Designing a nanobody against a HypC-family chaperone

A helix that carries both greasy and charged side chains poses a chemical problem: a binder must cover the hydrocarbon without stranding the charges away from water. Such a helix, with neighboring strands and loops, forms the site on this bacterial hydrogenase formation chaperone of the HypC/HybG/HupF family. All structures here are predicted, and every change in binding is a computational model's judgment of them, not a measurement.

Target: MCLAIPSKIVALKEGIATIDVHGVRRDVSILLLPEDVSVGDYVLVHAGFAIQKIDKEAGDDAMRLINEIIEMDELKE

Starting nanobody: QVQLVESGGGLVQPGGSLRLSCVDSRSVSGLFTTNWYRQAPGKERELVAALSTTGSTNYADSVKGRFTISRDNAKNTVYLQMRDLKPEDTAVYYCNLGLESLPGRGPWGQGTQVTVSS

Co-folded model of the target and the binder:
């Protein structure tokens, strides 16, 4: 099941962004985005593609919430 | 902190309709799965409907064909349209934000009461 998840861009190279979610990094294609992005931007990732650029304030809030959700689950291991 | 506020509950006769609303304080709900749960007195909280970030929906069997979950992006609001209401739909309805792989882990609203009685 592919989830759409907010992610932070930590590196860019030739149509590929390295994204970070709670310290976990992976590469995704930015070729579907309708606008330019930079390192530090937030994107919504689905099925190996960045599909939407998320504005900074919403991205900051979303990542905080994701981190809280993930940390809560780690405590219940 | 993300806070959720539910509204639209009330008293309705069997066969009636209500539309519940869920608004988040930080305008981030479109980036998460939005869930509607309900809890009747003396029963466990149960998932009623879910709306994913890509627009996919999921419904409990007990409400399929009668309830519809949707999102109005312009208003940053998720709705639960309830039709053909039955006494067994009586419960406090809660909205919740989460990740599909970690349901029920995110913030919850305060709940809105729905009462279906003749």
């Amino acid at each position: 099941m592919c989830l759409a998840i907010p992610s932070k861009i930590v590196a860019l190279k030739e149509g590929i962004a390295t994204i970070d979610v709670h310290g976990v990094r992976r590469d995704v294609s930015i070729l579907l985005l309708p606008e330019d992005v930079s390192v530090g931007d937030y994107v919504l990732v689905h099925a190996g593609f960045a599909i939407q650029k998320i504005d900074k304030e919403a991205g900051d809030d979303a990542m905080r919430l994701i981190n809280e959700i993930i940390e809560m689950d780690e405590l219940k291991e | 902190q993300v806070q959720l506020v539910e509204s639209g509950g009330g008293l309705v006769q069997p066969g009636g309709s209500l539309r519940l609303s869920c608004v988040d304080s930080r305008s981030v709900s479109g980036l998460f799965t939005t869930n509607w749960y309900r809890q009747a007195p003396g029963k466990e909280r149960e998932l009623v409907a879910a709306l994913s970030t890509t627009g996919s929906t999921n419904y409990a069997d007990s409400v399929k064909g009668r309830f519809t979950i949707s999102r109005d992006n312009a208003k940053n609001t998720v709705y639960l349209q309830m039709r053909d209401l039955k006494p067994e739909d009586t419960a406090v309805y809660y909205c919740n934000l989460g990740l599909e792989s970690l349901p029920g882990r995110g913030p919850w609203g305060q709940g809105t009461q729905v009462t279906v009685s003749s």

Residues are numbered sequentially along each chain, without an antibody numbering scheme. Mutations are always in the nanobody, whose binding loops are CDR1, CDR2 and CDR3, and each mutant is built on and compared with the best design so far.

Isoleucine in place of Val28 and histidine in place of Phe32, both in CDR1, are together predicted to diminish binding. Val28 rests on the target's Ala58, while Phe32 covers Ala62, Leu65, Ile66 and Ile69. The mutant cannot be placed reliably. Polar histidine plausibly suits that greasy patch poorly, though the two effects cannot be separated.

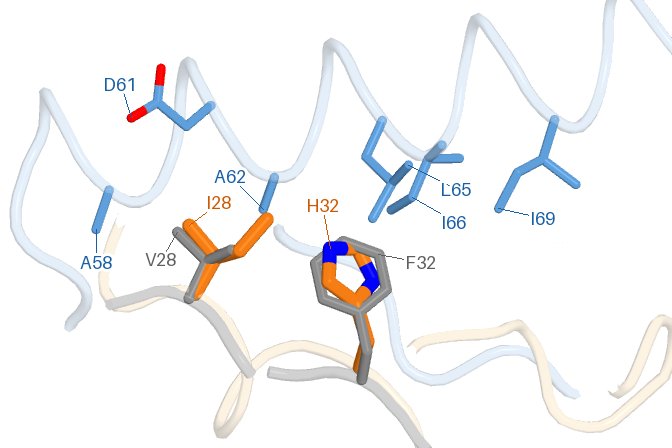
Histidine at 32 and isoleucine at 28 near the target's Ala58, Leu65 and Ile69, with old side chains gray, new ones orange and target residues blue. Here and below, any dashes link polar atoms that lie close in one sampled model; the text follows the consensus of the predictions, so the two can differ.

With methionine in place of Leu31 in CDR1 and leucine in place of Pro107 in CDR3, predicted affinity falls. Leu31 lies against the target's Pro6 and Ile54, and Pro107 against Leu65. No dependable complex emerges. Both replacements are hydrophobic, so shape or flexibility may be at issue.

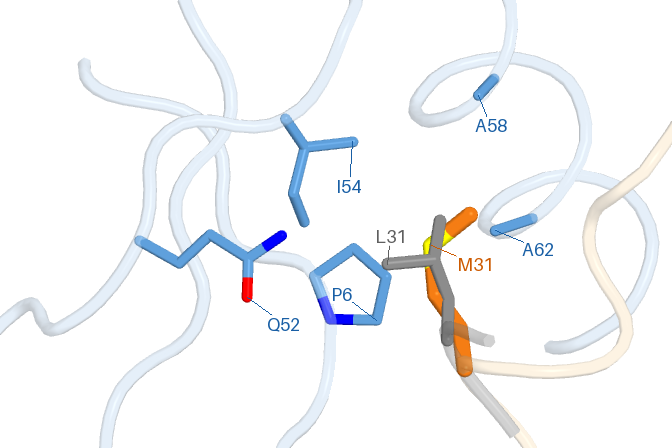
Methionine in place of Leu31, near the target's Pro6 and Ile54.

Valine in place of Arg105 in CDR3 is computed to be unfavorable. The arginine forms a salt bridge with the target's Asp73 and leans on Ile69 and Lys76, despite sharing the lysine's positive charge. The mutant's position is uncertain, but short valine may give up the salt bridge without reaching far enough to compensate.

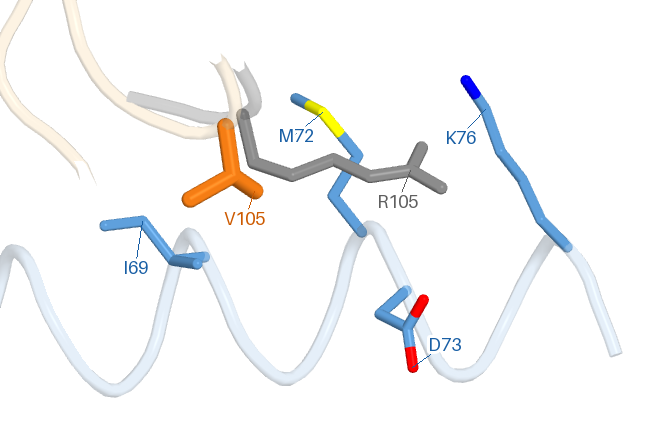
Valine in place of Arg105, overlaid on the earlier pose, near the target's Ile69, Asp73 and Lys76.

Isoleucine in place of Phe32, with aspartate in place of Leu99 in CDR3, gives a predicted loss. Both original residues touch the target's Ile69. The model finds no convincing arrangement, perhaps because isoleucine covers less than the ring does, or because aspartate brings charge to a nonpolar surface.

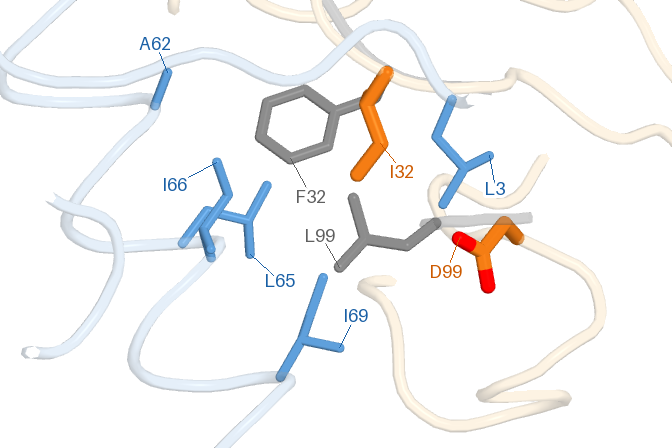
Isoleucine at 32 and aspartate at 99, overlaid on the earlier pose, near the target's Leu65, Ile66 and Ile69.

Predicted affinity falls with proline in place of Arg26 in CDR1 and glycine in place of Glu100 in CDR3. Arg26 pairs with the target's Asp61, and Glu100 rests against Leu3. The new binding mode is unresolved. Proline cannot form that salt bridge, and glycine has no side chain to offer Leu3, so either could contribute.

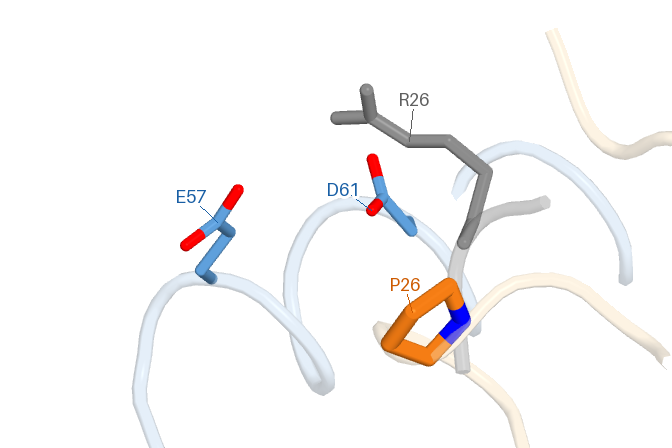
Proline in place of Arg26, overlaid on the earlier pose, near the target's Glu57 and Asp61.

Tyrosine in place of Pro107 is predicted to diminish binding. Proline sits against the target's Leu65, whereas the mutant has no trustworthy placement. A bulky ring may not fit here.

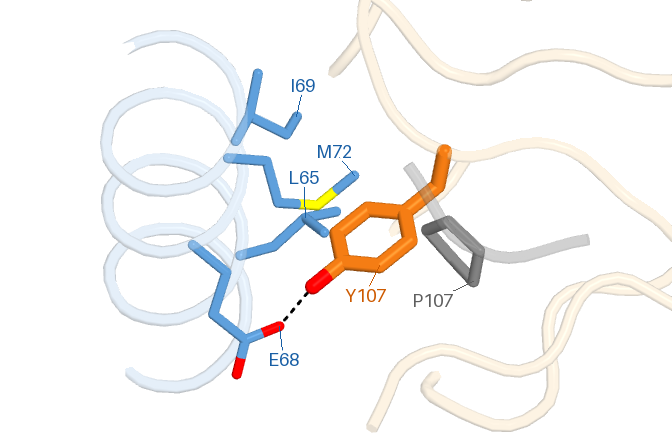
Tyrosine in place of Pro107, near the target's Leu65, Glu68 and Ile69.

Serine in place of Leu102 in CDR3 leaves predicted affinity about the same. Leucine's packing against the target's Ile69 and Asp73 gives way to a hydrogen bond with Asp73, apparently an even trade. The starting nanobody remains the best design so far.

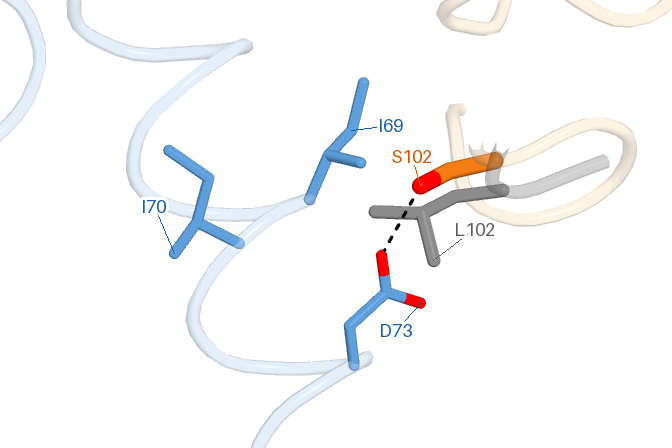
Serine in place of Leu102, near the target's Ile69 and Asp73.

Proline in place of Thr53 in CDR2 is predicted to boost binding. Threonine only grazes the target's Ala4, while proline settles against it. The nonpolar ring likely suits alanine's methyl group and may stiffen the loop. Although Val28 loses contact with the target's Ala58, and Arg105 with Ile69 and Lys76, this mutant becomes the best design so far.

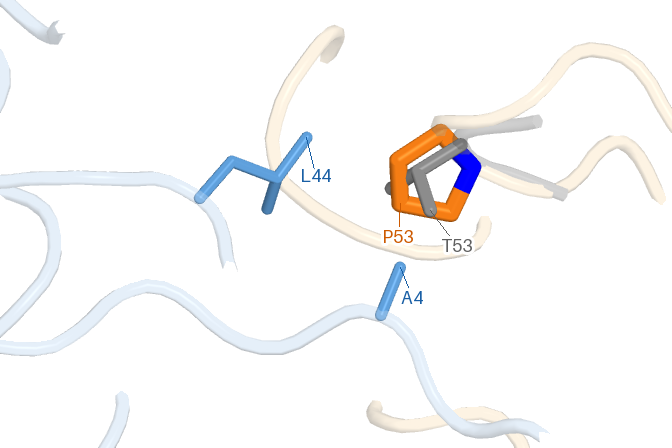
Proline in place of Thr53, near the target's Ala4 and Leu44.

With leucine in place of Arg105, predicted affinity rises. The salt bridge to the target's Asp73 is exchanged for packing against Ile69, Asp73 and Lys76, and the nanobody's Val28 regains Ala58. Leucine removes a positive charge near Lys76 and reaches farther than valine, which may explain their different outcomes, although valine was tried without Pro53. Leu105 is carried forward.

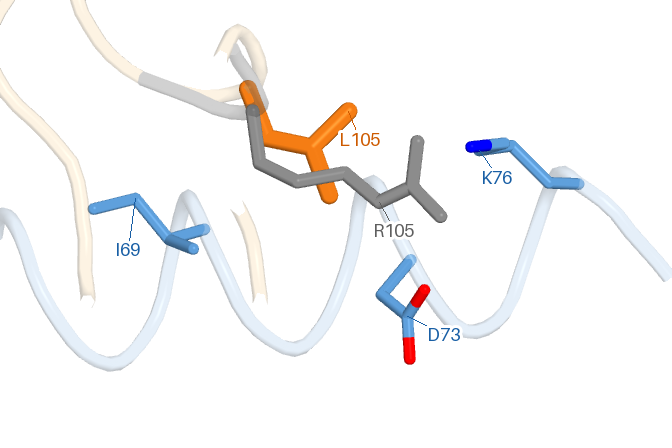
Leucine in place of Arg105, near the target's Ile69, Asp73 and Lys76.

Isoleucine in place of Val28 and threonine in place of Pro107 bring a predicted gain. The larger Ile28 keeps the target's Ala58 and also reaches Asp61, while compact Thr107 preserves the contact with Leu65. The nanobody's Phe32 slips off Ile69. Both mutations are kept, and neither can be credited alone. Ile28's presence here suggests that histidine at 32 was the liability in their earlier pairing.

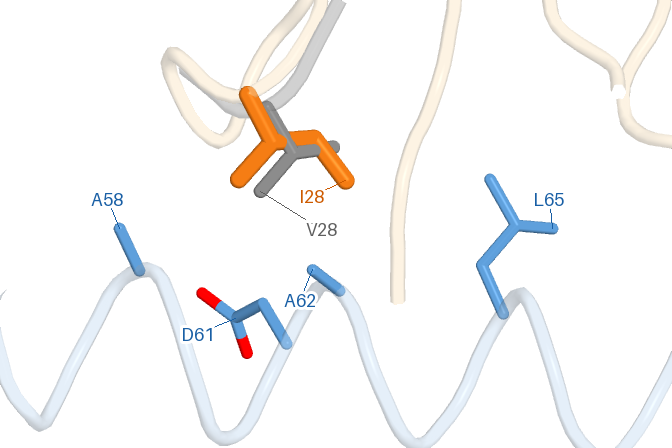
Isoleucine in place of Val28, near the target's Ala58 and Asp61.

Serine in place of Gly98 in CDR3 is computed to be roughly neutral. Either residue merely brushes the target's Ile69. Elsewhere the nanobody's Leu97 gains Leu65 as Leu105 loses Ile69, changes that may cancel. Glycine stays.

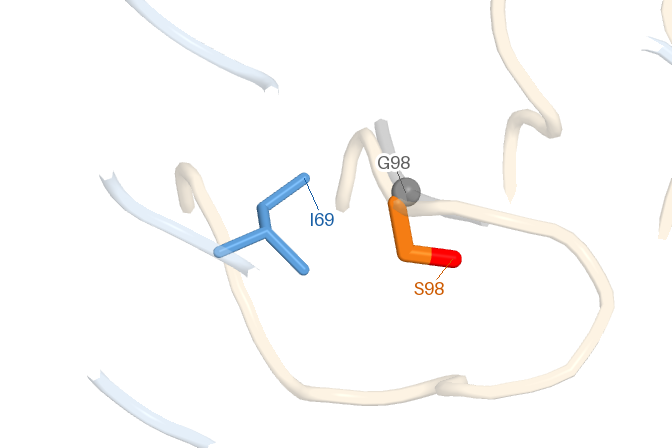
Serine in place of Gly98, near the target's Ile69.

Proline in place of Glu100, with proline in place of Thr107, gives a large predicted loss. Position 100 still touches the target's Leu3 and position 107 still touches Leu65, so the contacts do not explain it. Earlier designs tolerate Pro107, which casts suspicion on backbone restriction at 100 without proving it.

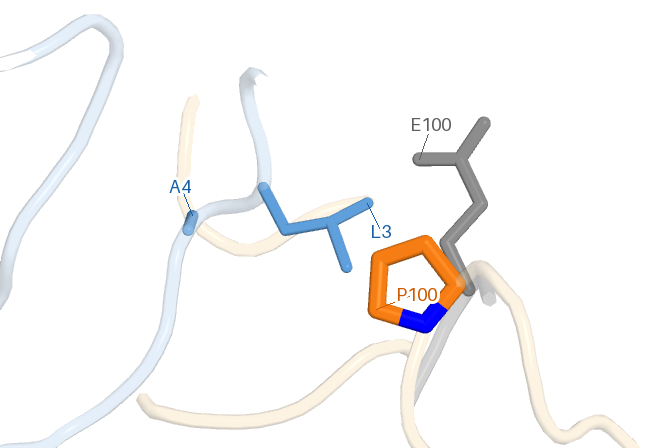
Proline in place of Glu100, near the target's Leu3 and Ala4.

Tryptophan in place of Leu31 and valine in place of Gly106 in CDR3 are predicted to diminish binding sharply. In the best design so far, Leu31 rests on the target's Ile54 and Gly106 skims Ile69. No reliable complex is found. Added bulk at either position could crowd the interface.

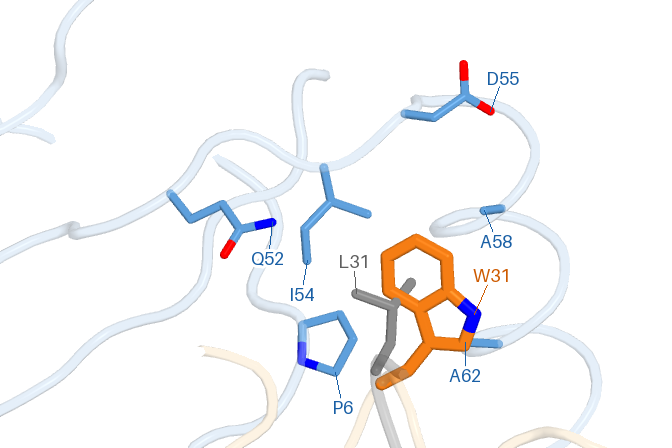
Tryptophan in place of Leu31, near the target's Pro6, Ile54 and Ala58.

Lysine in place of Glu100 is computed to be strongly unfavorable. Glutamate lies against the target's Leu3, and the mutant cannot be positioned with confidence. This lone mutation shows that position 100 matters. Something particular to glutamate, perhaps its charge, seems to be needed, but the Leu3 contact does not reveal why.

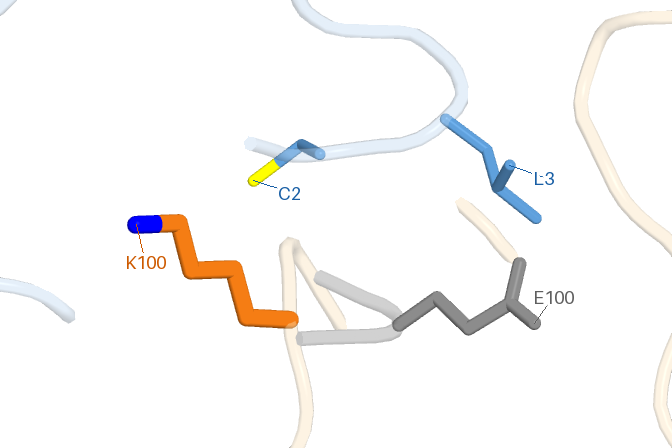
Lysine in place of Glu100, overlaid on the earlier pose, near the target's Cys2 and Leu3.

Predicted affinity falls steeply with arginine in place of Leu31 and glycine in place of Leu99. These leucines cover the target's Ile54 and, in the case of Leu99, Ile5 and Ile69. The mutant's orientation is uncertain. Putting charge on one hydrophobic patch and uncovering another could each be costly.

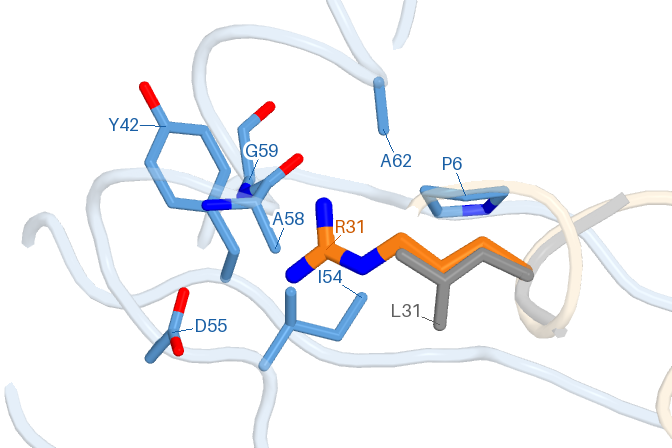
Arginine in place of Leu31, overlaid on the earlier pose, near the target's Pro6, Ile54 and Asp55.

Tyrosine in place of Glu100 and arginine in place of Gly106 produce a large predicted loss. Tyr100 keeps the target's Leu3 and adds Met1, and Arg106 reaches Met72, but the nanobody's Leu105 comes away from Ile69 and Asp73. The new contacts apparently fail to make up for that displacement, the missing glutamate, or both.

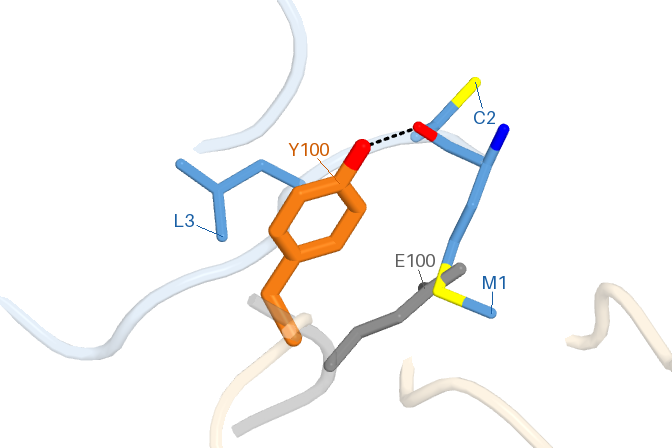
Tyrosine in place of Glu100, near the target's Met1, Cys2 and Leu3.

The best design overall carries Ile28, Pro53, Leu105 and Thr107. Its interface is modelled with confidence, and its predicted affinity is far above that of the starting nanobody.

Final nanobody: QVQLVESGGGLVQPGGSLRLSCVDSRSISGLFTTNWYRQAPGKERELVAALSPTGSTNYADSVKGRFTISRDNAKNTVYLQMRDLKPEDTAVYYCNLGLESLPGLGTWGQGTQVTVSS

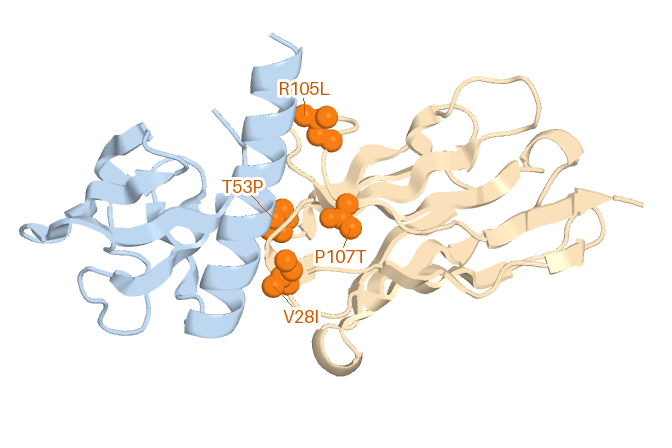
The final complex, with the target pale blue, the nanobody pale orange and side chains that differ from the start as orange spheres.

Against this target, the predictions favor close-fitting nonpolar cover of the helix. The nanobody's Phe32 lies over Ala62, Leu65 and Ile66, its leucines at 99, 102 and 105 surround Ile69, and Ile28 meets Ala58 and Asp61. Position 105 does better with leucine than with a salt-bridging arginine, while 102 also accepts a serine that hydrogen-bonds to Asp73. Position 107 suits a compact residue, such as threonine or proline, against Leu65.

Beyond the helix, the predictions favor proline at 53 against the target's Ala4 and glutamate at 100 beside Leu3. They also support keeping Leu31 on Ile54 and Arg26, which finally pairs with Glu57 and Asp61, although these positions were changed only alongside others. Thr54 touches the target's His46 but is untested. The models argue against lysine at 100, valine at 105 and tyrosine at 107. On the weaker evidence of paired mutations, they also discourage any other replacement of Glu100, bulk at 106, and changes to the hydrophobic residues at 31, 32 and 99.